# Shaping a minibinder for Immunity protein 22

A loop tyrosine, set beside a serine and a phenylalanine, marks an otherwise largely acidic site on Immunity protein 22 from Bacillota. This protein is the target of a 71-residue helical minibinder.

Target sequence: MESKGFVSLWVGHFKSAKEFQEYLLVKYNEDGDAIPSEFEKEFKIEYYDEDFKETHFYNEPSQSFENLLEGFSYDNVIIPKFLNLNNGDLIEKVNSIVLLYDFKYDGTVKETRNLKYIGSVDYK

Starting binder: DEEEEEIEELIEKLEEMLENGDAYIDIIERFKEIRSRADDEQKEQLIEIIEKYSKTLSAKFAKSFIKRFLN

Modelled complex:
């Protein structure tokens, strides 16, 4: 759901950057119709603004929000907020980050094979 | 005339944001506002500004920035 001033975070593990990119890719069929990404299908996301999506794949997995979220928009604001929301760093190492800005996820799917929804925080 | 002056002021602020290294999400928001209101000449000005700063963007966001602004 579009929600100004909020950012939603997913973390997870993919075998390669290519598999991560393919997971997030919106394709088009021969008729020009948009095919939702696997990300959208799995989390039942009807719409988000791709301009406000920030993602990264790390060759070296980490459990640290500070290491994983450094360099993203408003990182100094959201790192402490996600630490507080999660009661500390991650229990397992992850290599894939998806952030949707101005979006507050309200779906019921919290975890799939590759990604886990951590939560939403305000960044403004 | 007022609209043209407002858009030129927004463009100037966008360039200032790029120079200051403001958060990428804020730069994108300002760009979208300007692009929706700009005429063809002002859109050309936006492209020149983006090309000027494209080489200084972090690798994390460089691909997305180029996709939005240069293609």
């Amino acid at each position: 759901m579009e929600s100004k001033g909020f950012v939603s975070l997913w973390v997870g593990h993919f075998k390669s950057a290519k598999e991560f990119q393919e997971y997030l890719l919106v394709k088009y069929n021969e008729d020009g119709d948009a095919i939702p990404s696997e990300f959208e299908k799995e989390f039942k996301i009807e719409y988000y603004d791709e301009d406000f999506k920030e993602t990264h794949f790390y060759n070296e997995p980490s459990q640290s929000f500070e290491n994983l979220l450094e360099g993203f928009s408003y990182d100094n604001v959201i790192i402490p907020k996600f630490l507080n929301l999660n009661n500390g760093d991650l229990i397992e190492k992850v290599n894939s980050i998806v952030l949707l800005y101005d979006f507050k996820y309200d779906g019921t799917v919290k975890e799939t094979r590759n990604l886990k929804y951590i939560g939403s925080v305000d960044y403004k | 005339d007022e609209e043209e002056e407002e858009i030129e002021e927004l463009i100037e602020k966008l360039e200032e944001m790029l120079e200051n290294g403001d958060a990428y999400i804020d730069i994108i928001e300002r760009f979208k506002e300007i692009r929706s209101r700009a005429d063809d000449e002002q859109k050309e000005q936006l492209i020149e500004i983006i090309e000027k700063y494209s080489k200084t963007l972090s690798a994390k966001f460089a691909k997305s920035f180029i996709k939005r602004f240069l293609n």

All structures and effects here are computed by comparing predicted interfaces, and none is measured. Each round makes one or more swaps in the template, the best binder so far.

## Round 1

Problem: How is predicted binding affected by K63I, in helix 4?

Solution: It isn't, really, and the template stays. Neither lysine nor isoleucine keeps steady contact with the target, which probably explains why losing the charge matters so little.

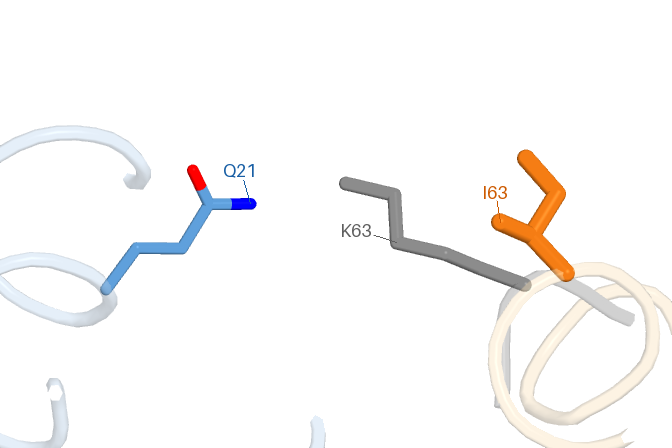
K63I near target Gln21, with the old side chain gray, the new one orange and target residues blue. Only one of the repeated predictions is pictured each time, with dashes for its possible hydrogen bonds; the discussion ignores those that don't recur across predictions.

## Round 2

Problem: Is there any predicted binding penalty from A23N, F61V and K63L together?

Solution: Yes, a large one. In the template, binder Ala23 rests on target Ser73 and Tyr74, and binder Phe61 on target Glu54, Gly71 and Phe72. The variant has no reliable placement, so its contacts are unknown. Position 63 seems the least likely cause, given round 1.

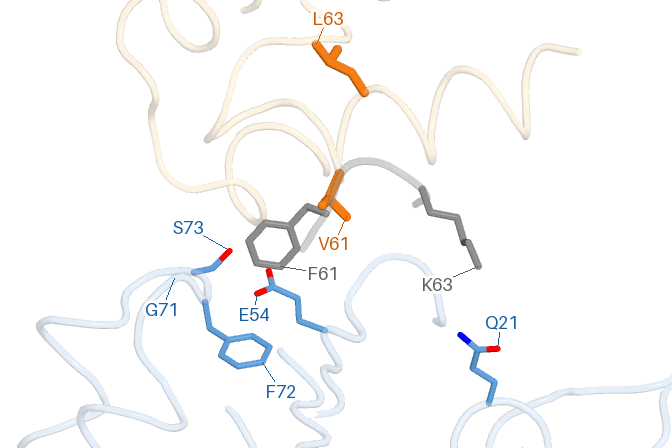
F61V and K63L laid onto the template's pose, near target Glu54, Gly71 and Phe72.

## Round 3

Problem: Does F61L, in helix 4, give better predicted affinity than the template has?

Solution: Yes, far better, and this becomes the template. Leucine keeps the contact with target Glu54 but gives up Gly71 and Phe72, while binder Lys60 now leans on target Tyr58. Backbone hydrogen bonds to target Ser73 and Glu50 disappear, so the contacts alone do not explain the gain. A smaller, more flexible hydrophobic side chain may seat the helix better.

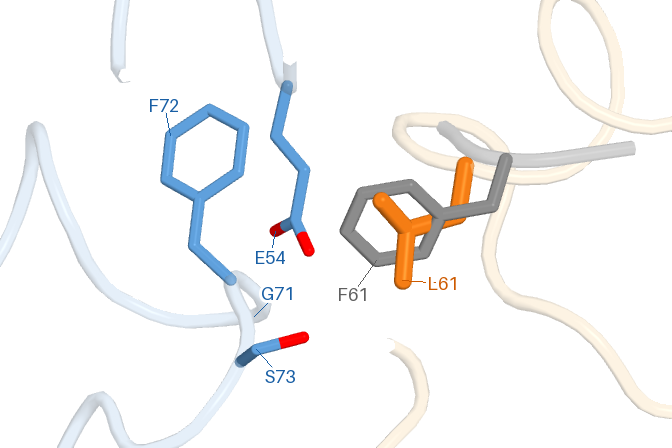
F61L beside target Glu54, Gly71, Phe72 and Ser73.

## Round 4

Problem: Should the variant with L61Y and R68K be considered a downgrade?

Solution: Yes, a predicted downgrade. Binder Tyr61 reaches target Phe72, but binder Lys60 leaves target Tyr58. Lysine at 68 trades arginine's salt bridges with target Glu50 and Asp51 for a backbone hydrogen bond and some packing. A ring at 61 may again fit poorly, though either swap could be responsible.

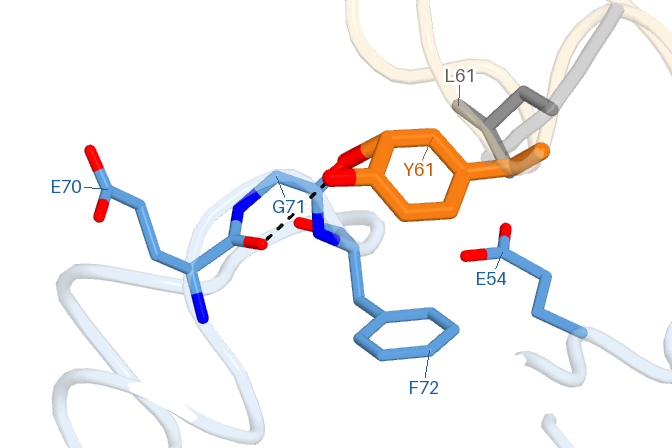
L61Y beside target Glu54, Gly71 and Phe72.

## Round 5

Problem: How is predicted binding affected by A23F, in the loop before helix 2?

Solution: Negatively. Phenylalanine touches target Ser73 as well as Tyr74, and binder Tyr24 regains its backbone hydrogen bond to Ser73. These additions do not account for a loss, but the ring may be too bulky for this turn.

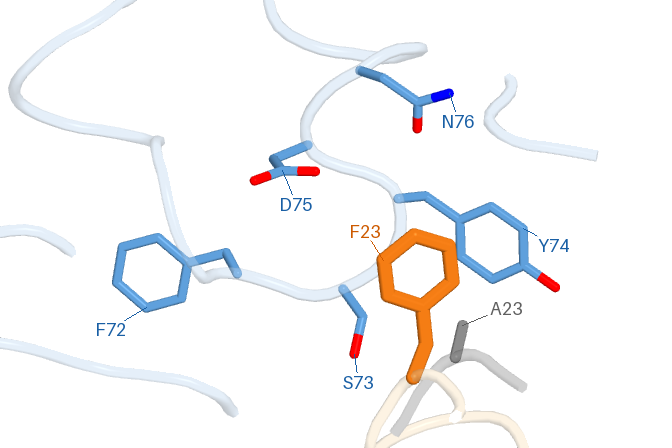
A23F beside target Ser73 and Tyr74.

## Round 6

Problem: Do D26W and R68N carry any predicted binding penalty?

Solution: Yes, a heavy one, and no dependable pose emerges. In the template, binder Asp26 hydrogen-bonds to target Tyr74 and pairs with Lys124, while binder Arg68 pairs with target Glu50 and Asp51. Neutral replacements cannot form these salt bridges, a plausible cause of the drop.

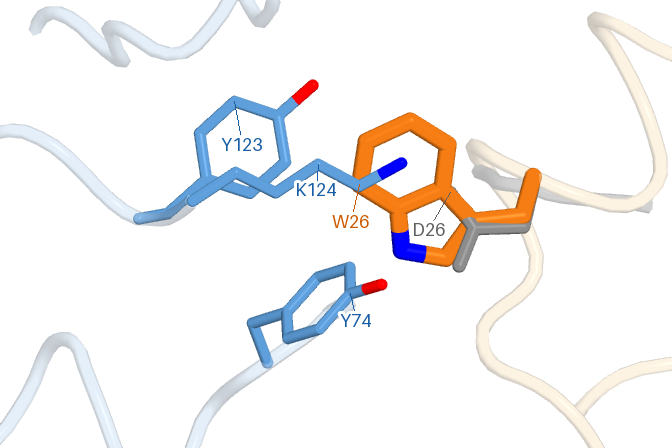
D26W laid onto the template's pose, near target Tyr74, Tyr123 and Lys124.

## Round 7

Problem: Do Y24N, R35N and R68N together improve predicted affinity?

Solution: No, it is much poorer. Binder Tyr24 lies against target Glu54, which asparagine only grazes. Binder Asn68 hydrogen-bonds to target Asp51 but makes no salt bridges, and position 35 loses its faint contact with Asp51. Binder residues 60, 61 and 69 also shed contacts, suggesting a general loosening.

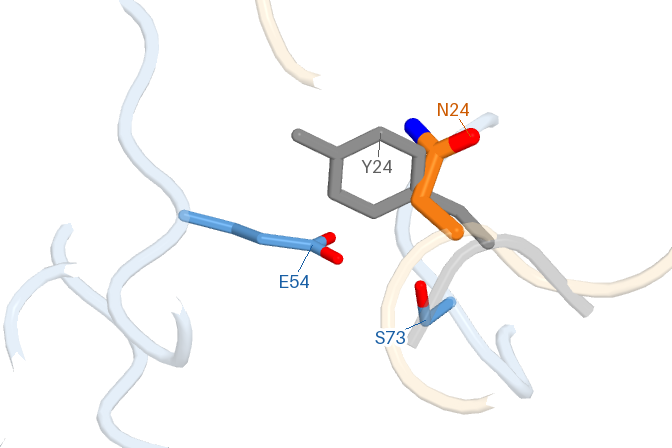
Y24N beside target Glu54 and Ser73.

## Round 8

Problem: We would like to know whether K60Y, in helix 4, counts as a downgrade.

Solution: Yes, a severe predicted downgrade. Binder Lys60 lies along target His56, Tyr58 and Phe72, hydrogen-bonding to Tyr58 and the Glu70 backbone. Tyrosine holds no steady contact, and the binder shifts. This spot appears to need a slender chain with a charged tip that donates hydrogen bonds.

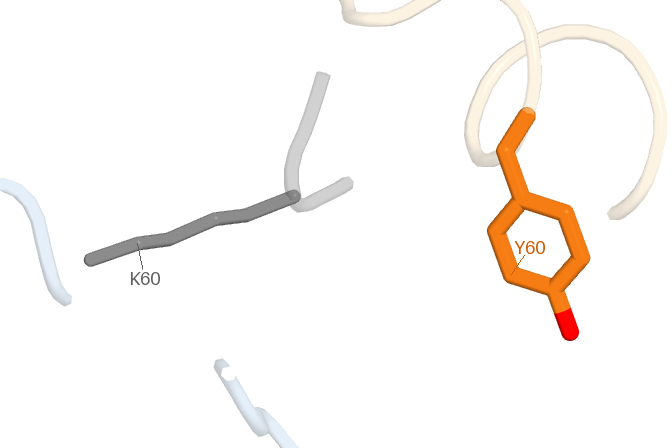
K60Y with the old binder laid onto the new pose, and no target residue close enough to draw.

## Round 9

Problem: How do I25N, L61Q and F69I together affect predicted binding?

Solution: Very negatively, leaving the binder's position uncertain. Binder Ile25 normally nestles among target Phe52, Ser73, Tyr74 and Tyr101, an aromatic pocket that probably suits asparagine poorly. However, the swaps also replace binder Leu61 at target Glu54 and binder Phe69 at target Asp51, so the cause is unresolved.

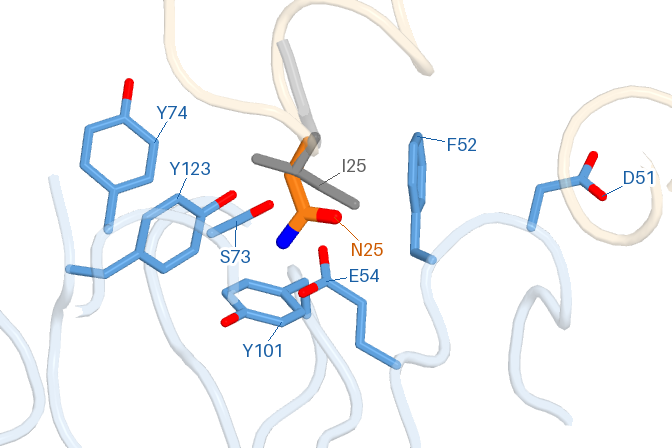
I25N laid onto the template's pose, near target Phe52, Tyr74 and Tyr101.

## Round 10

Problem: Is there any predicted binding penalty from I25V, S58H and S64Q?

Solution: None; they bring a bonus, and all enter the template. Binder Val25 keeps the pocket contacts and adds target Tyr123. The two serines hardly reach the target, whereas binder His58, in a loop, rests on target Glu70 and Gly71 and hydrogen-bonds to Glu70. Binder Gln64 bonds to the backbone of target Lys53. Longer polar side chains plausibly bridge gaps, but the credit belongs to the set.

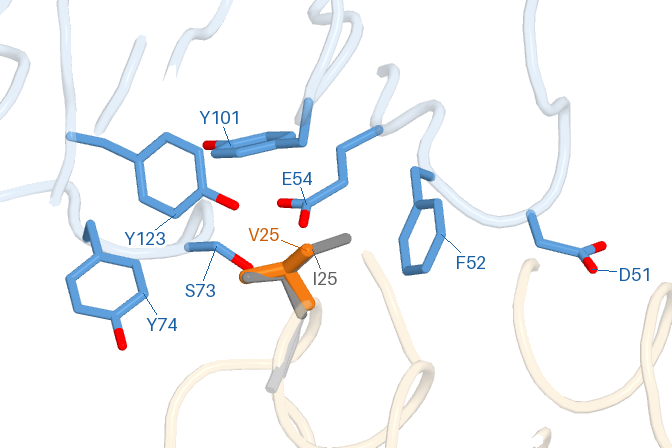
I25V among target Phe52, Tyr74, Tyr101 and Tyr123.

## Round 11

Problem: Does V25F, in helix 2, give better predicted affinity than the template has?

Solution: No, far poorer, and the variant cannot be placed with confidence. Valine fits among the target's aromatic rings while its backbone bonds to target Ser73. The pocket accepts isoleucine too, but probably lacks room for phenylalanine.

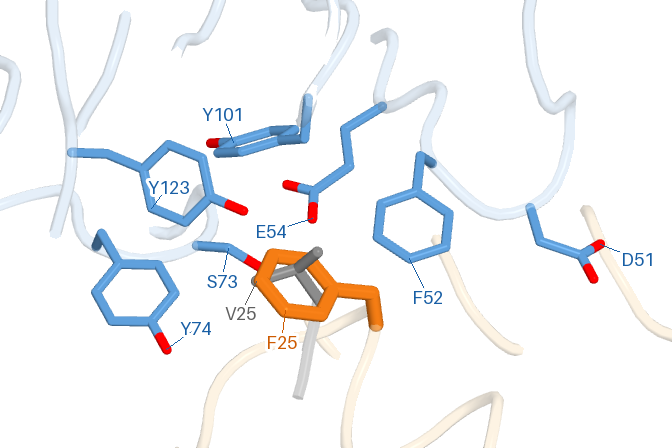
V25F near target Phe52, Tyr74, Tyr101 and Tyr123.

## Round 12

Problem: Should the variant with A23P and F69Y be considered a downgrade?

Solution: No, a predicted upgrade, and both swaps join the template. Proline keeps alanine's contacts with target Ser73 and Tyr74 and may stiffen the binder's loop. Binder Tyr69 still rests on target Asp51 and adds a hydrogen bond, as its hydroxyl allows. Binder Arg68 exchanges its salt bridge with Asp51 for bonds to the backbone of target Glu50 and Lys53. Neither swap is tested alone.

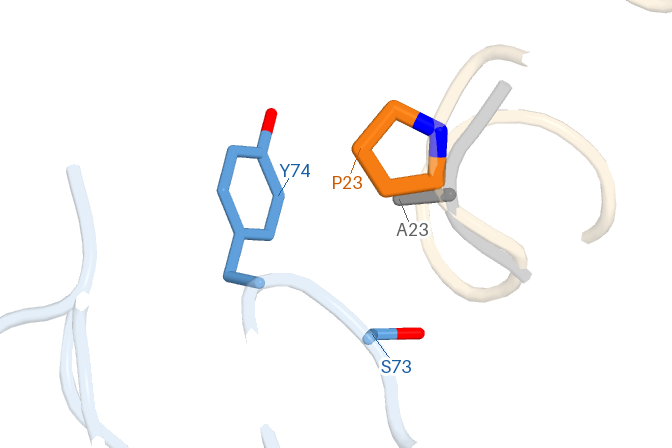
A23P beside target Ser73 and Tyr74.

## Round 13

Problem: How is predicted binding affected by Y24A, in helix 2?

Solution: Very negatively. Alanine keeps the backbone hydrogen bond to target Ser73 but cannot cover Glu54 as the ring does. Binder His58 also loses hold of target Glu70 and Gly71, so Tyr24 may brace the wider interface.

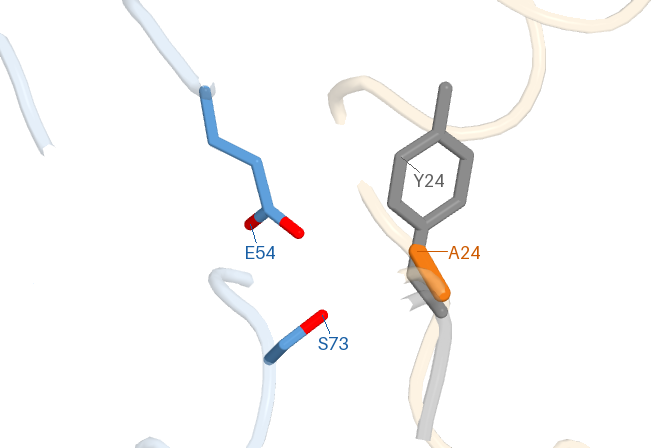
Y24A beside target Glu54 and Ser73.

## Round 14

Problem: Do N20A, F31S and R68K carry any predicted binding penalty?

Solution: Yes, a steep one. Binder Lys68 pairs with target Asp51 but loses arginine's backbone bonds to Glu50 and Lys53, and binder Lys60, Gln64 and Tyr69 also lose hydrogen bonds. Positions 20 and 31 make no lasting target contact, though replacing Phe31 with serine could weaken the binder's core.

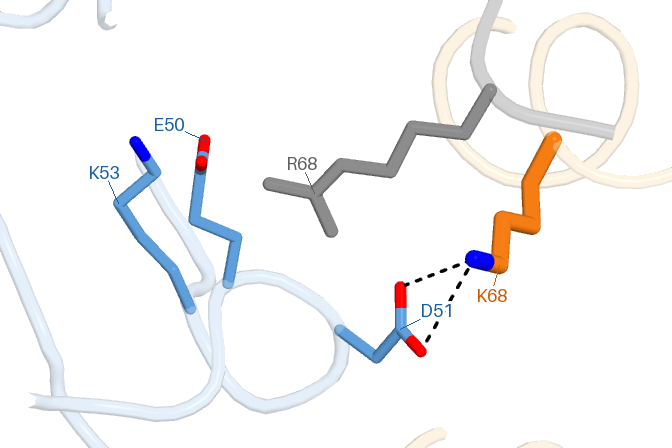
R68K beside target Glu50, Asp51 and Lys53.

## Round 15

Problem: Do Y24A, I28A and E29R together improve predicted affinity?

Solution: No, it is much poorer. Binder Ala24 again uncovers target Glu54, and binder Ala28 keeps target Phe52 but loses Asp51. Binder Arg29 gains a salt bridge with target Asp102 and a hydrogen bond to Tyr123, yet approaches the like charges of Lys4 and Lys124. Since Y24A is costly alone, the other swaps are hard to judge.

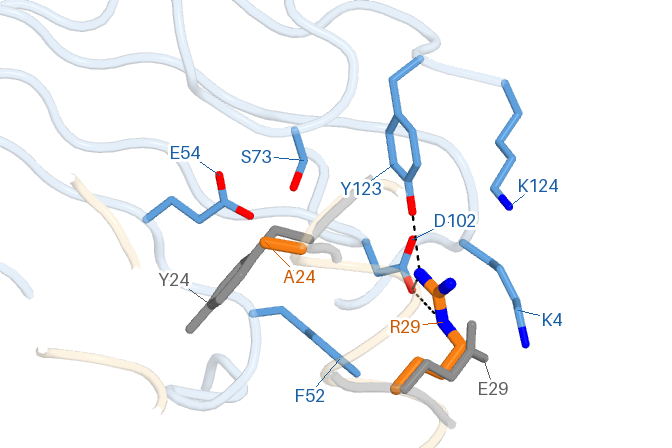
E29R and Y24A near target Lys4, Glu54, Asp102 and Lys124.

## Round 16

Problem: We would like to know whether N20A, in helix 1, counts as a downgrade.

Solution: No, it is predicted to be a lateral move, and the template stays. Neither side chain steadily touches the target. This points to F31S, R68K or both as the cause in round 14.

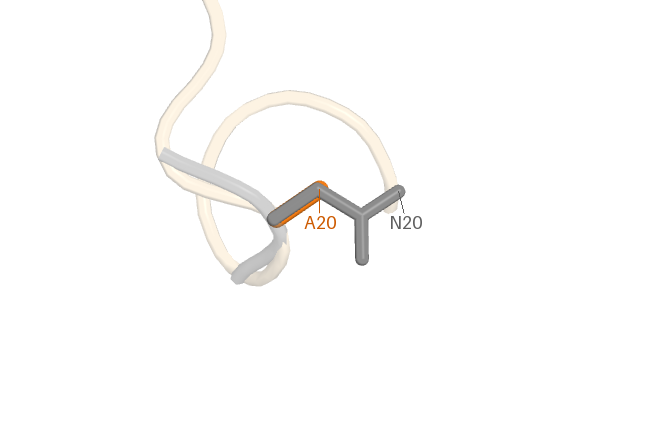
N20A, with no target residue close enough to draw.

## What the target favors

The best design comes from round 12 and carries A23P, I25V, S58H, F61L, S64Q and F69Y. It is predicted to bind far better than the start, with a confidently modelled interface.

Final binder: DEEEEEIEELIEKLEEMLENGDPYVDIIERFKEIRSRADDEQKEQLIEIIEKYSKTLHAKLAKQFIKRYLN

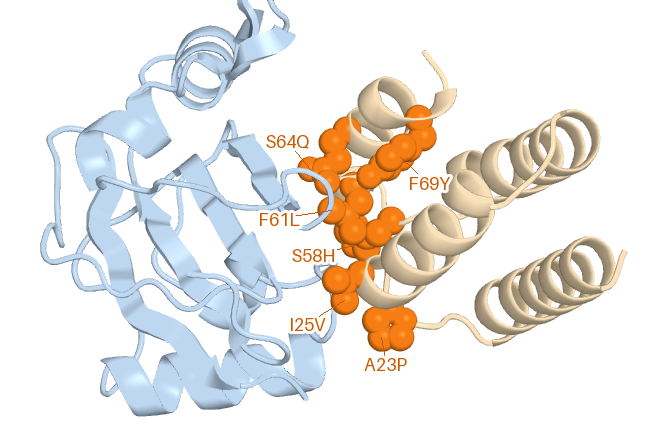
The final complex, with the target pale blue, the binder pale orange and side chains that differ from the start as orange spheres.

Single swaps give the firmest evidence. The predictions favor a compact, branched hydrophobic residue at binder position 25, in the pocket of target Phe52, Tyr74 and Tyr101. They favor tyrosine at 24 and leucine at 61 against target Glu54, and lysine at 60 along target His56, Tyr58 and Phe72.

Grouped swaps support proline at binder position 23, and histidine at 58, glutamine at 64 and tyrosine at 69 as hydrogen-bond partners for target Glu70, the Lys53 backbone and Asp51, respectively. They also suggest keeping binder Asp26 opposite target Lys124 and binder Arg68 near the target backbone. Binder Lys32, never varied, pairs with target Asp49 and Asp51.

The predictions argue against aromatic rings at binder positions 23, 25, 60 and 61, and against trimming away the ring at 24.